# Tuning a nanobody against a Single Cache domain-containing protein

The target was a Single Cache domain-containing protein from Noviherbaspirillum denitrificans.

Target sequence: MSRLSSVFIGVAVLCSAQSALAETERESEVKQLVKKAAAHIKTNGLDKACKDFSSTDTGFLKGELYVFVQDVNIKVLCHPTNARLVGKELLDLKDADGKAFNHEMAELAKSKGSGWITYRWPNPVTQQIGTKTTYIERVGDMIVGSGIYK

Starting nanobody, numbered sequentially along the chain: QVQLVESGGGSVQAGGSLRLSCAASGYIFSIDMFGWFRQAPGKEREGVAALDLIQGIRYYADSVKGRFTVSLDNAKNTVYLQMNSLKPEDTALYYCAATTKLSTVSTRAEDYDYWGQGTQVTVSA

Predicted complex (target, then binder):
């Protein structure tokens, strides 16, 4: 009885540590993707970059990882997983929990130029609302972002 | 401009099922949300379901949760309300509604700009 209890406790601790390390690696991947996307926009212009962000063979779209672009007032410029969004002004949109996450996003971009934000958003793989942690980086009058689902 | 036409209403015994359809036409790519409403004789119009096309959120009134399902067929530009386990209190005139101005998912009538003419659902005991 005591040996089984020790094994269960040890397994729980190891699983928690592995989950934290995997999440840190996923967050690092997101941040590098956004930096790569920002550089891509600077080098190639927005129109070409948006086409590349929507293609699976360019390194910007993989499973639930995708790059979106908005202006600093939250007008959508690129969105590879929902074309209905392009051109919409979403500053006042609230997520499934009633959070005004785009006000937070605009403020983060204007005050710090980059950072993380968490909100509820559709997962393009599961097609269900998930909790998304998004890294954004400001590029001129644009906000470039990508995120992971927890 | 958006036009909405409901169909699929009718009479059914309690415990039965019906599927309502709402065919949308006009500037349909501008639609952000569909809603289903109902009004029984002598009662106020109430929202029963909503489908947010921006975030994919589905909302249901407590009185219909688990019995009604809203869905969209993009190819036909038609939203559906599947109504299962129908009860006499579900008897009402059912309306489809839409808006191009989404702030949050809603079953409040004032949040909808476009309305159909309605289709009657009658559930007998």
């Amino acid at each position: 009885m005591s040996r089984l209890s020790s094994v269960f406790i040890g397994v729980a601790v190891l699983c928690s540590a592995q989950s934290a390390l995997a999440e840190t690696e996923r967050e690092s991947e997101v941040k590098q993707l956004v930096k790569k996307a920002a550089a891509h926009i600077k080098t190639n212009g927005l129109d070409k970059a948006c086409k590349d962000f929507s293609s699976t063979d360019t390194g910007f779209l993989k499973g639930e990882l995708y790059v979106f672009v908005q202006d600093v007032n939250i007008k959508v410029l690129c969105h590879p997983t929902n074309a209905r969004l392009v051109g919409k002004e979403l500053l006042d949109l609230k997520d499934a929990d009633g959070k005004a996450f785009n006000h937070e996003m605009a403020e983060l971009a204007k005050s710090k130029g980059s950072g993380w934000i968490t909100y509820r958003w559709p997962n393009p793989v599961t097609q269900q609302i998930g909790t998304k942690t998004t890294y954004i980086e400001r590029v001129g009058d644009m906000i470039v972002g990508s995120g992971i689902y927890k | 401009q958006v036009q909405l036409v409901e169909s699929g209403g009718g009479s059914v015994q309690a415990g039965g099922s019906l599927r309502l359809s709402c065919a949308a036409s006009g500037y349909i790519f501008s639609i952000d949300m569909f809603g289903w409403f109902r009004q029984a004789p002598g009662k106020e119009r109430e929202g029963v379901a909503a489908l947010d096309l921006i975030q994919g959120i589905r909302y249901y009134a407590d009185s219909v949760k688990g019995r009604f399902t809203v869905s969209l067929d993009n190819a036909k530009n038609t939203v559906y309300l599947q109504m299962n386990s129908l009860k006499p209190e579900d008897t009402a005139l059912y309306y489809c509604a839409a808006t191009t101005k989404l702030s949050t998912v809603s079953t409040r009538a004032e949040d909808y700009d476009y309305w159909g003419q309605g289709t009657q659902v009658t559930v007998s005991a």

Every structure and binding outcome here was predicted, and none came from measurement.

## The CDR2 loop and its neighbours

Round 1 made I54→L in the binder's CDR2. I54 had formed a backbone hydrogen bond to target N82 and rested against target L85, K88 and L93. The modelled interface improved greatly, and this design became the incumbent, the running best on which further mutations were made.

L54 kept the bond to N82 and now packed against target R84 and L85, while binder I57 lost touch with target I129. Leucine is the same size as isoleucine but branches farther from the backbone, a shape that probably suited this helical patch.

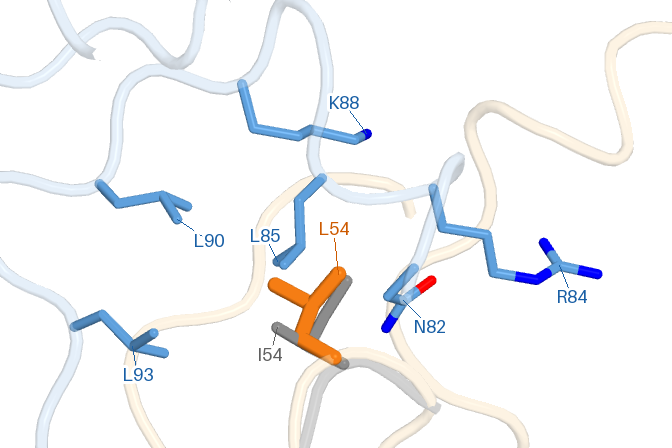
I54→L near target N82, R84 and L85, with the old side chain gray, the new one orange and target residues blue. Only one of the repeated predictions is pictured each time, with dashes for its possible hydrogen bonds; the text counts only contacts that most of the models share.

Round 2 combined S30→D + D32→H + L102→I. In CDR1, S30 had made a backbone hydrogen bond to target K88, and D32 a salt bridge to it. In CDR3, L102 had touched target L93. The predicted effect was strongly negative.

D30 had no stable contact, H32 touched K88 without a salt bridge, and I102 stayed on L93. Binder F29 gained a backbone bond to K88, but those from binder I28 and I31 to target R84 disappeared, as did the one from binder S103 to target K94. The disturbed polar network may explain the loss, though no single mutation could be blamed.

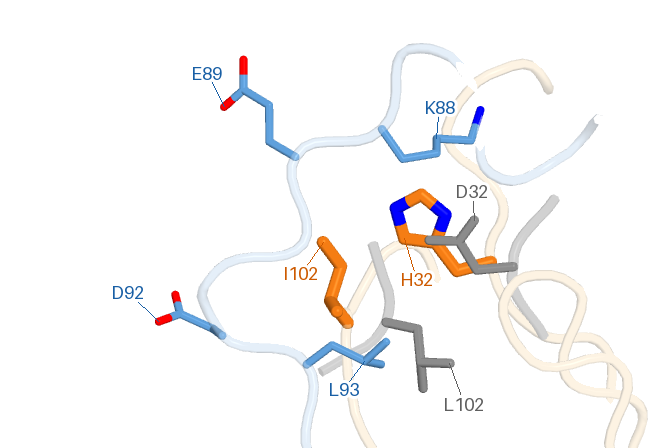
L102→I and D32→H with target K88 and L93.

Round 3 tried D32→E + L54→T + I57→Y. D32 had paired with target K88, L54 had lain against target R84 and L85, and I57 in CDR2 had touched target A96. The calculation heavily disfavored the set and could not place the binder reliably. Threonine may have supplied too little nonpolar surface at position 54, but that was not tested separately.

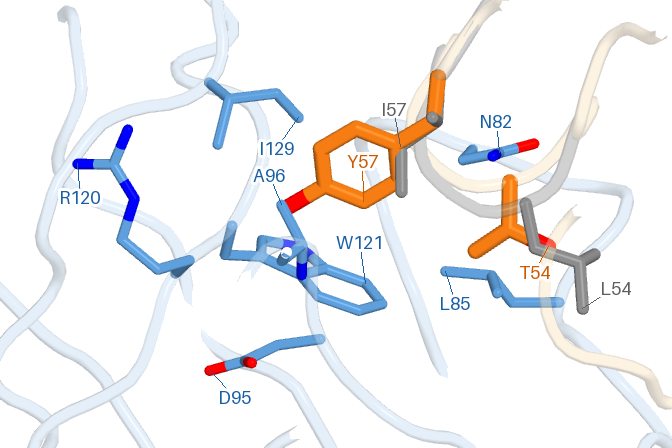
L54→T and I57→Y overlaid on the incumbent's pose, near target L85, A96 and I129.

Round 4 made Q55→H in CDR2. The glutamine had lain against target L93 and W121 while hydrogen-bonding to the backbone of target K94. The modelled interaction got much weaker, and no dependable arrangement emerged. Histidine can form hydrogen bonds too, but its rigid ring probably could not reproduce glutamine's reach and geometry.

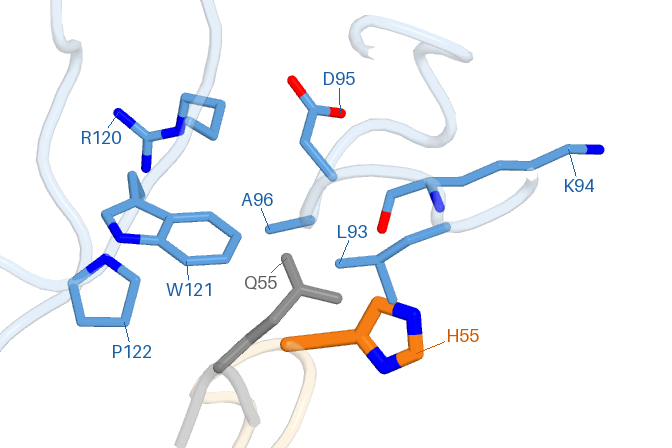
Q55→H beside target L93, K94 and W121.

Round 5 tested L54→F, replacing the leucine that sat against target R84 and L85. This was predicted to impair binding severely. The binder's placement became uncertain, leaving no new contacts to interpret. Both residues are hydrophobic, so a plausible reading was that the site could not accommodate a broad aromatic ring.

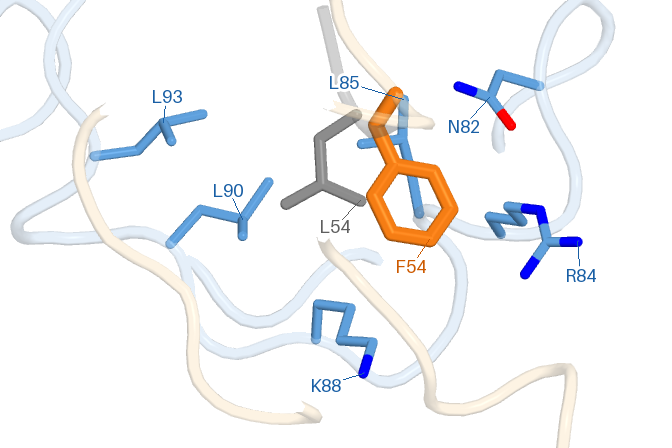
L54→F overlaid on the incumbent's pose, with target N82, R84 and L85.

Round 6 brought together L54→I + Q55→R + L102→A. L54 had contacted target R84 and L85, Q55 had engaged target L93, K94 and W121, and L102 had also touched L93. The modelled interface deteriorated.

I54 returned to target L85, K88 and L93, this time without its bond to N82. R55 kept only L93, A102 made no lasting contact, and binder S103 lost its backbone bond to target K94. Reduced contact around L93 and K94 may have added to the cost of undoing round 1.

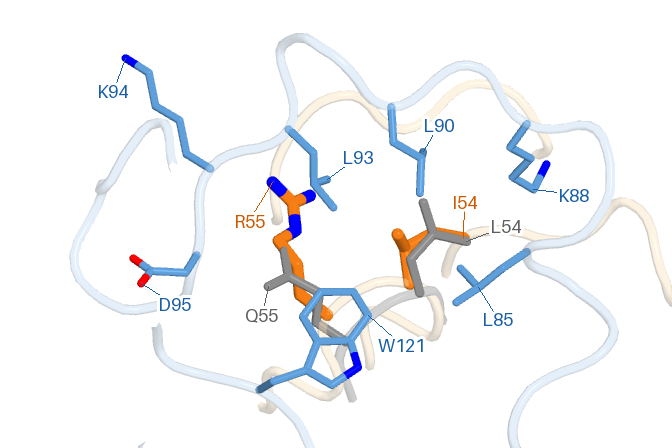
Q55→R and L54→I with target L85, L93, K94 and W121.

Round 7 introduced I28→L + S30→R + I57→F. I28 and S30 in CDR1 had made backbone hydrogen bonds to target R84 and K88 respectively, and I57 had touched target A96. The calculation strongly disfavored the combination.

L28 kept its bond, whereas R30 only grazed K88. F57 reached target I129 as well as A96, and binder Q55 added target P122. The lost bond may have mattered, but these contacts did not explain so large a decline.

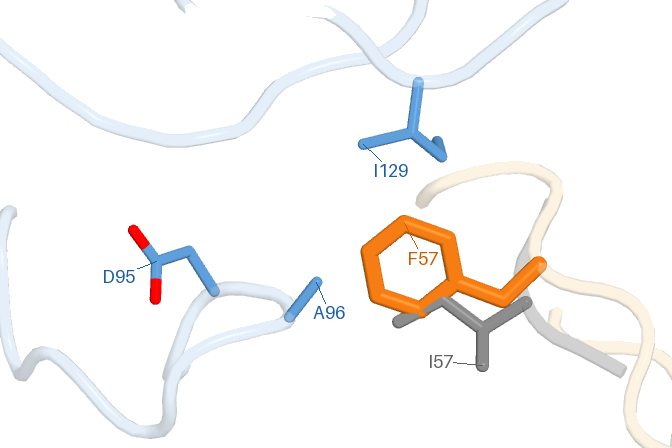
I57→F near target D95, A96 and I129.

Round 8 made S30→D + L53→Y + Q55→L. S30 had bonded to target K88, L53 in CDR2 had bonded to target N82 and leaned on R84, and Q55 had met target L93, K94 and W121. The predicted effect was sharply negative, with no trustworthy model of the complex. Leucine cannot replace glutamine's side-chain hydrogen bond, although the added charge at position 30 or bulk at 53 could also have contributed.

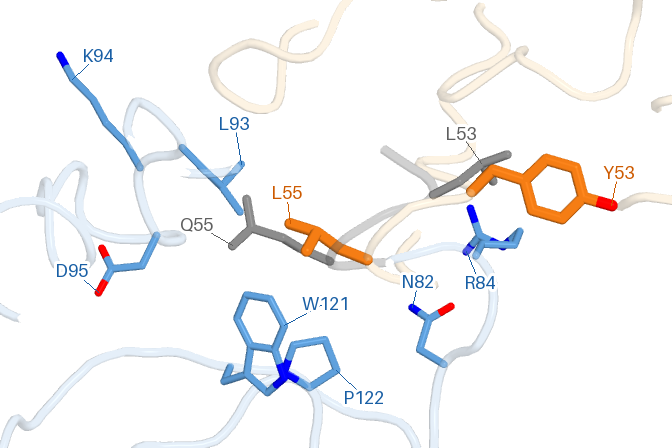
Q55→L and L53→Y with target N82, R84, K94 and W121.

Round 9 tried Q55→W alone, again at the residue that touched target L93 and W121 and bonded to K94. The modelled interaction became far weaker, and the binder had no convincing placement. Together with the histidine result, this suggested that the site suited a slender, flexible polar side chain better than a ring.

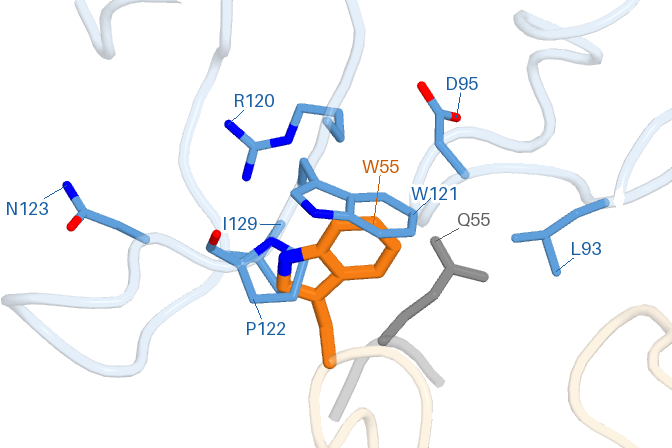
Q55→W overlaid on the incumbent's pose, near target L93, W121 and P122.

## Around target R84 and K88

Round 10 made F29→S in CDR1, where the phenylalanine had only brushed target R84. The predicted effect was neutral, and the incumbent stayed. S29 was just as marginal a contact, which suggested that the large ring had contributed little.

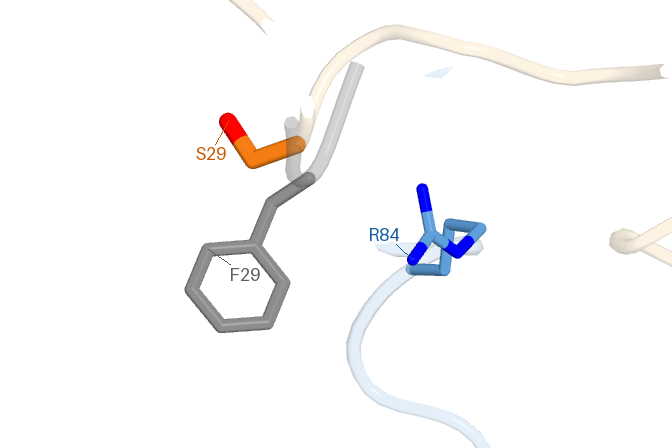
F29→S beside target R84.

Round 11 tested I31→E at a CDR1 residue that had made a backbone hydrogen bond to target R84. The modelled interface deteriorated badly. E31 formed a salt bridge with target K88, but the binder sat in a different pose. An acid looks attractive beside arginine and lysine, yet here the new charge pair apparently came at the expense of a better overall arrangement.

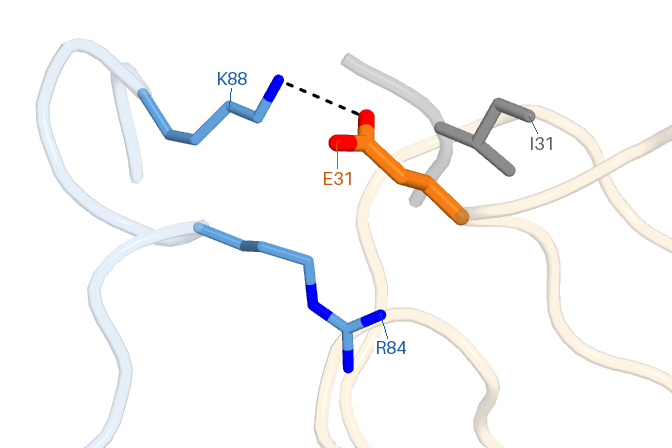
I31→E with target R84 and K88.

Round 12 combined F29→M + D32→N + L53→A. F29 had scarcely reached target R84, D32 had made the salt bridge to target K88, and L53 had bonded to target N82 while resting on R84. The set was predicted to improve binding, and all three mutations joined L54 in the new incumbent.

M29 packed against R84 and made a backbone bond to K88, N32 hydrogen-bonded to K88, and A53 preserved the contacts of the larger leucine. Binder L102 gained target L90, while binder S30 and S103 lost their backbone bonds to K88 and K94. Flexible methionine may have fitted along the arginine better than a ring, though this round could not divide the credit. The salt bridge was evidently dispensable in this setting.

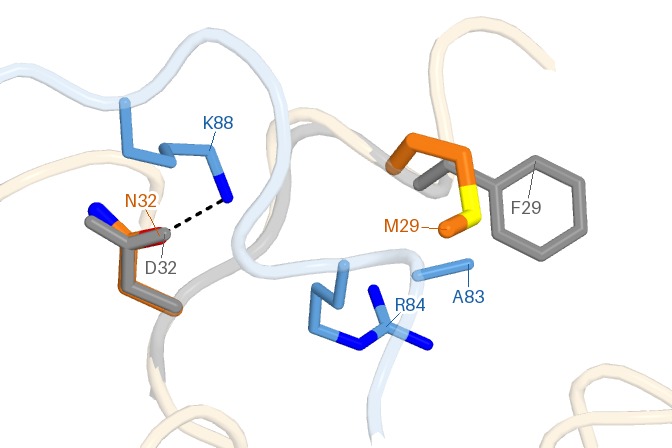
F29→M and D32→N near target A83, R84 and K88.

## The patch at target A96 and I129

Round 13 tried I28→L + I31→Y + I57→S. I28 and I31 had made backbone bonds to target R84, and in this incumbent I57 lay against both A96 and I129 of the target. The modelled interaction weakened greatly, and no reliable pose was found. A bulky tyrosine in CDR1 and lost hydrophobic contact at position 57 were both plausible causes.

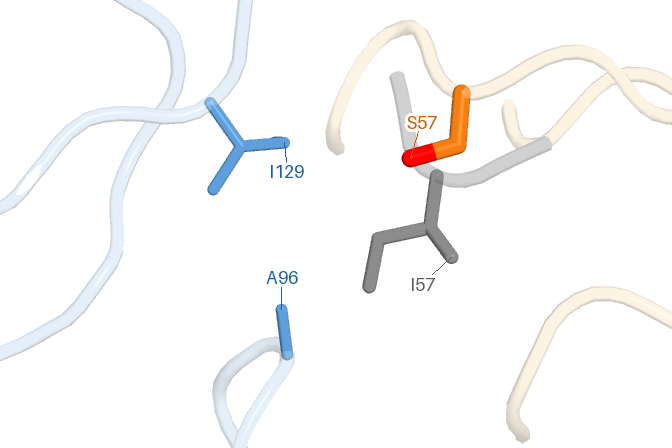
I57→S with target A96 and I129.

Round 14 made I57→V alone, shortening the side chain that spanned target A96 and I129. The predicted effect was negative. V57 lost A96 and only skimmed I129, so the extra carbon of isoleucine probably supplied the reach needed to cover this nonpolar patch.

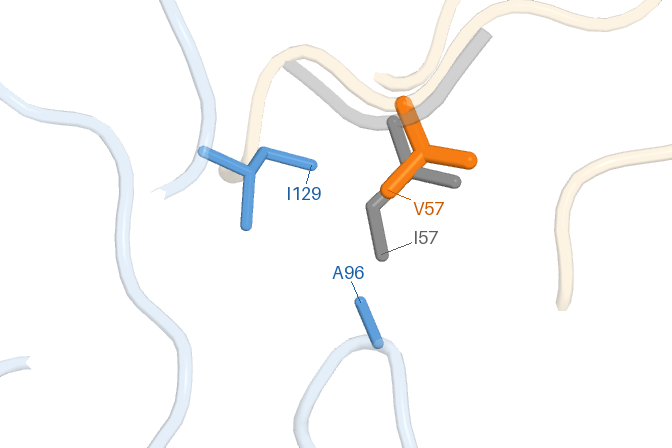
I57→V beside target A96 and I129.

## The target stretch from N82 to K88

Round 15 tested S30→R, at a serine that by now made only glancing contact with target K88. The modelled interface was essentially unchanged, and S30 was retained. R30 hardly touched the lysine either, which probably explained why its positive charge was tolerated. This did not clear it of a role in round 7, when S30 still had a hydrogen bond to lose.

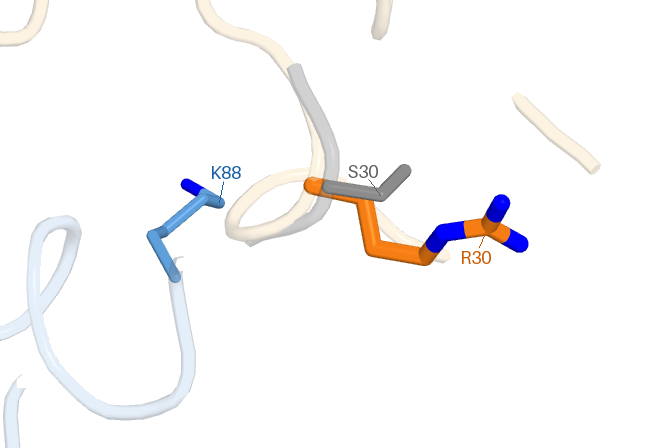
S30→R near target K88.

Round 16 made L54→I, restoring the starting residue where leucine had bonded to target N82 and packed against R84 and L85. The calculation disfavored the reversal. I54 kept the bond and touched target L85 and K88, but no longer R84. This mirrored round 1 and supported the idea that leucine's branching helped it reach R84.

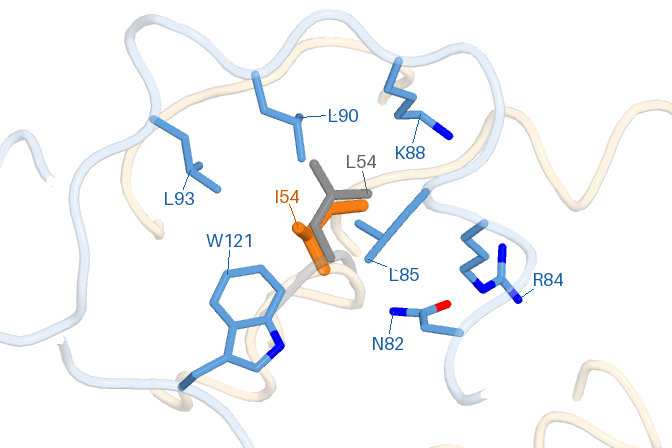
L54→I with target N82, R84, L85 and K88.

Round 17 tried M29→S. The methionine had lain along target R84 and made a backbone bond to target K88. The mutation was predicted to impair binding. S29 kept the bond but lost the packing, pointing to a contribution from the methionine side chain. Serine had probably been harmless in round 10 because phenylalanine offered little contact to give up.

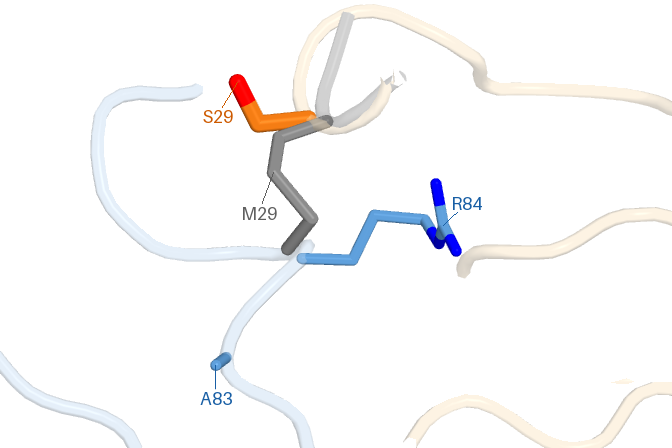
M29→S beside target A83 and R84.

## The whole interface

The best design was the incumbent from round 12, carrying F29→M + D32→N + L53→A + I54→L. The calculation strongly favored it over the starting nanobody, and its interface was predicted with confidence.

Final sequence: QVQLVESGGGSVQAGGSLRLSCAASGYIMSINMFGWFRQAPGKEREGVAALDALQGIRYYADSVKGRFTVSLDNAKNTVYLQMNSLKPEDTALYYCAATTKLSTVSTRAEDYDYWGQGTQVTVSA

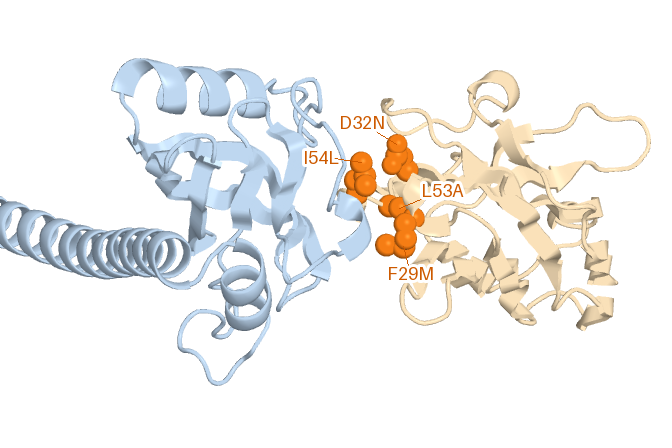
The final complex, with the target pale blue, the binder pale orange and side chains that differ from the start as orange spheres.

The predictions favored a binder that surrounded target N82, R84, L85 and K88 with backbone hydrogen bonds and closely fitted side chains. Binder I28 and I31 made backbone bonds to R84, framework N74 also hydrogen-bonded to it, and binder A53 and L54 made backbone bonds to N82. Leucine at 54 and methionine at 29 were preferred, probably for their packing against R84. Neutral N32 and small A53 served well alongside M29, although neither was tested alone.

Elsewhere, the predictions favored glutamine at binder position 55, which combined contact with target L93 and W121 with a bond to the K94 backbone. Isoleucine at 57 was long enough to cover target A96 and I129, while binder L102 added hydrophobic contact with target L90. Position 30 tolerated arginine once it had little contact.

The calculations argued against rings at 54 or 55, isoleucine at 54, glutamate at 31, and trimming I57 to valine or M29 to serine. A new salt bridge or extra packing did not by itself signal stronger predicted binding, which seemed to depend on side chains that fitted while preserving the pose.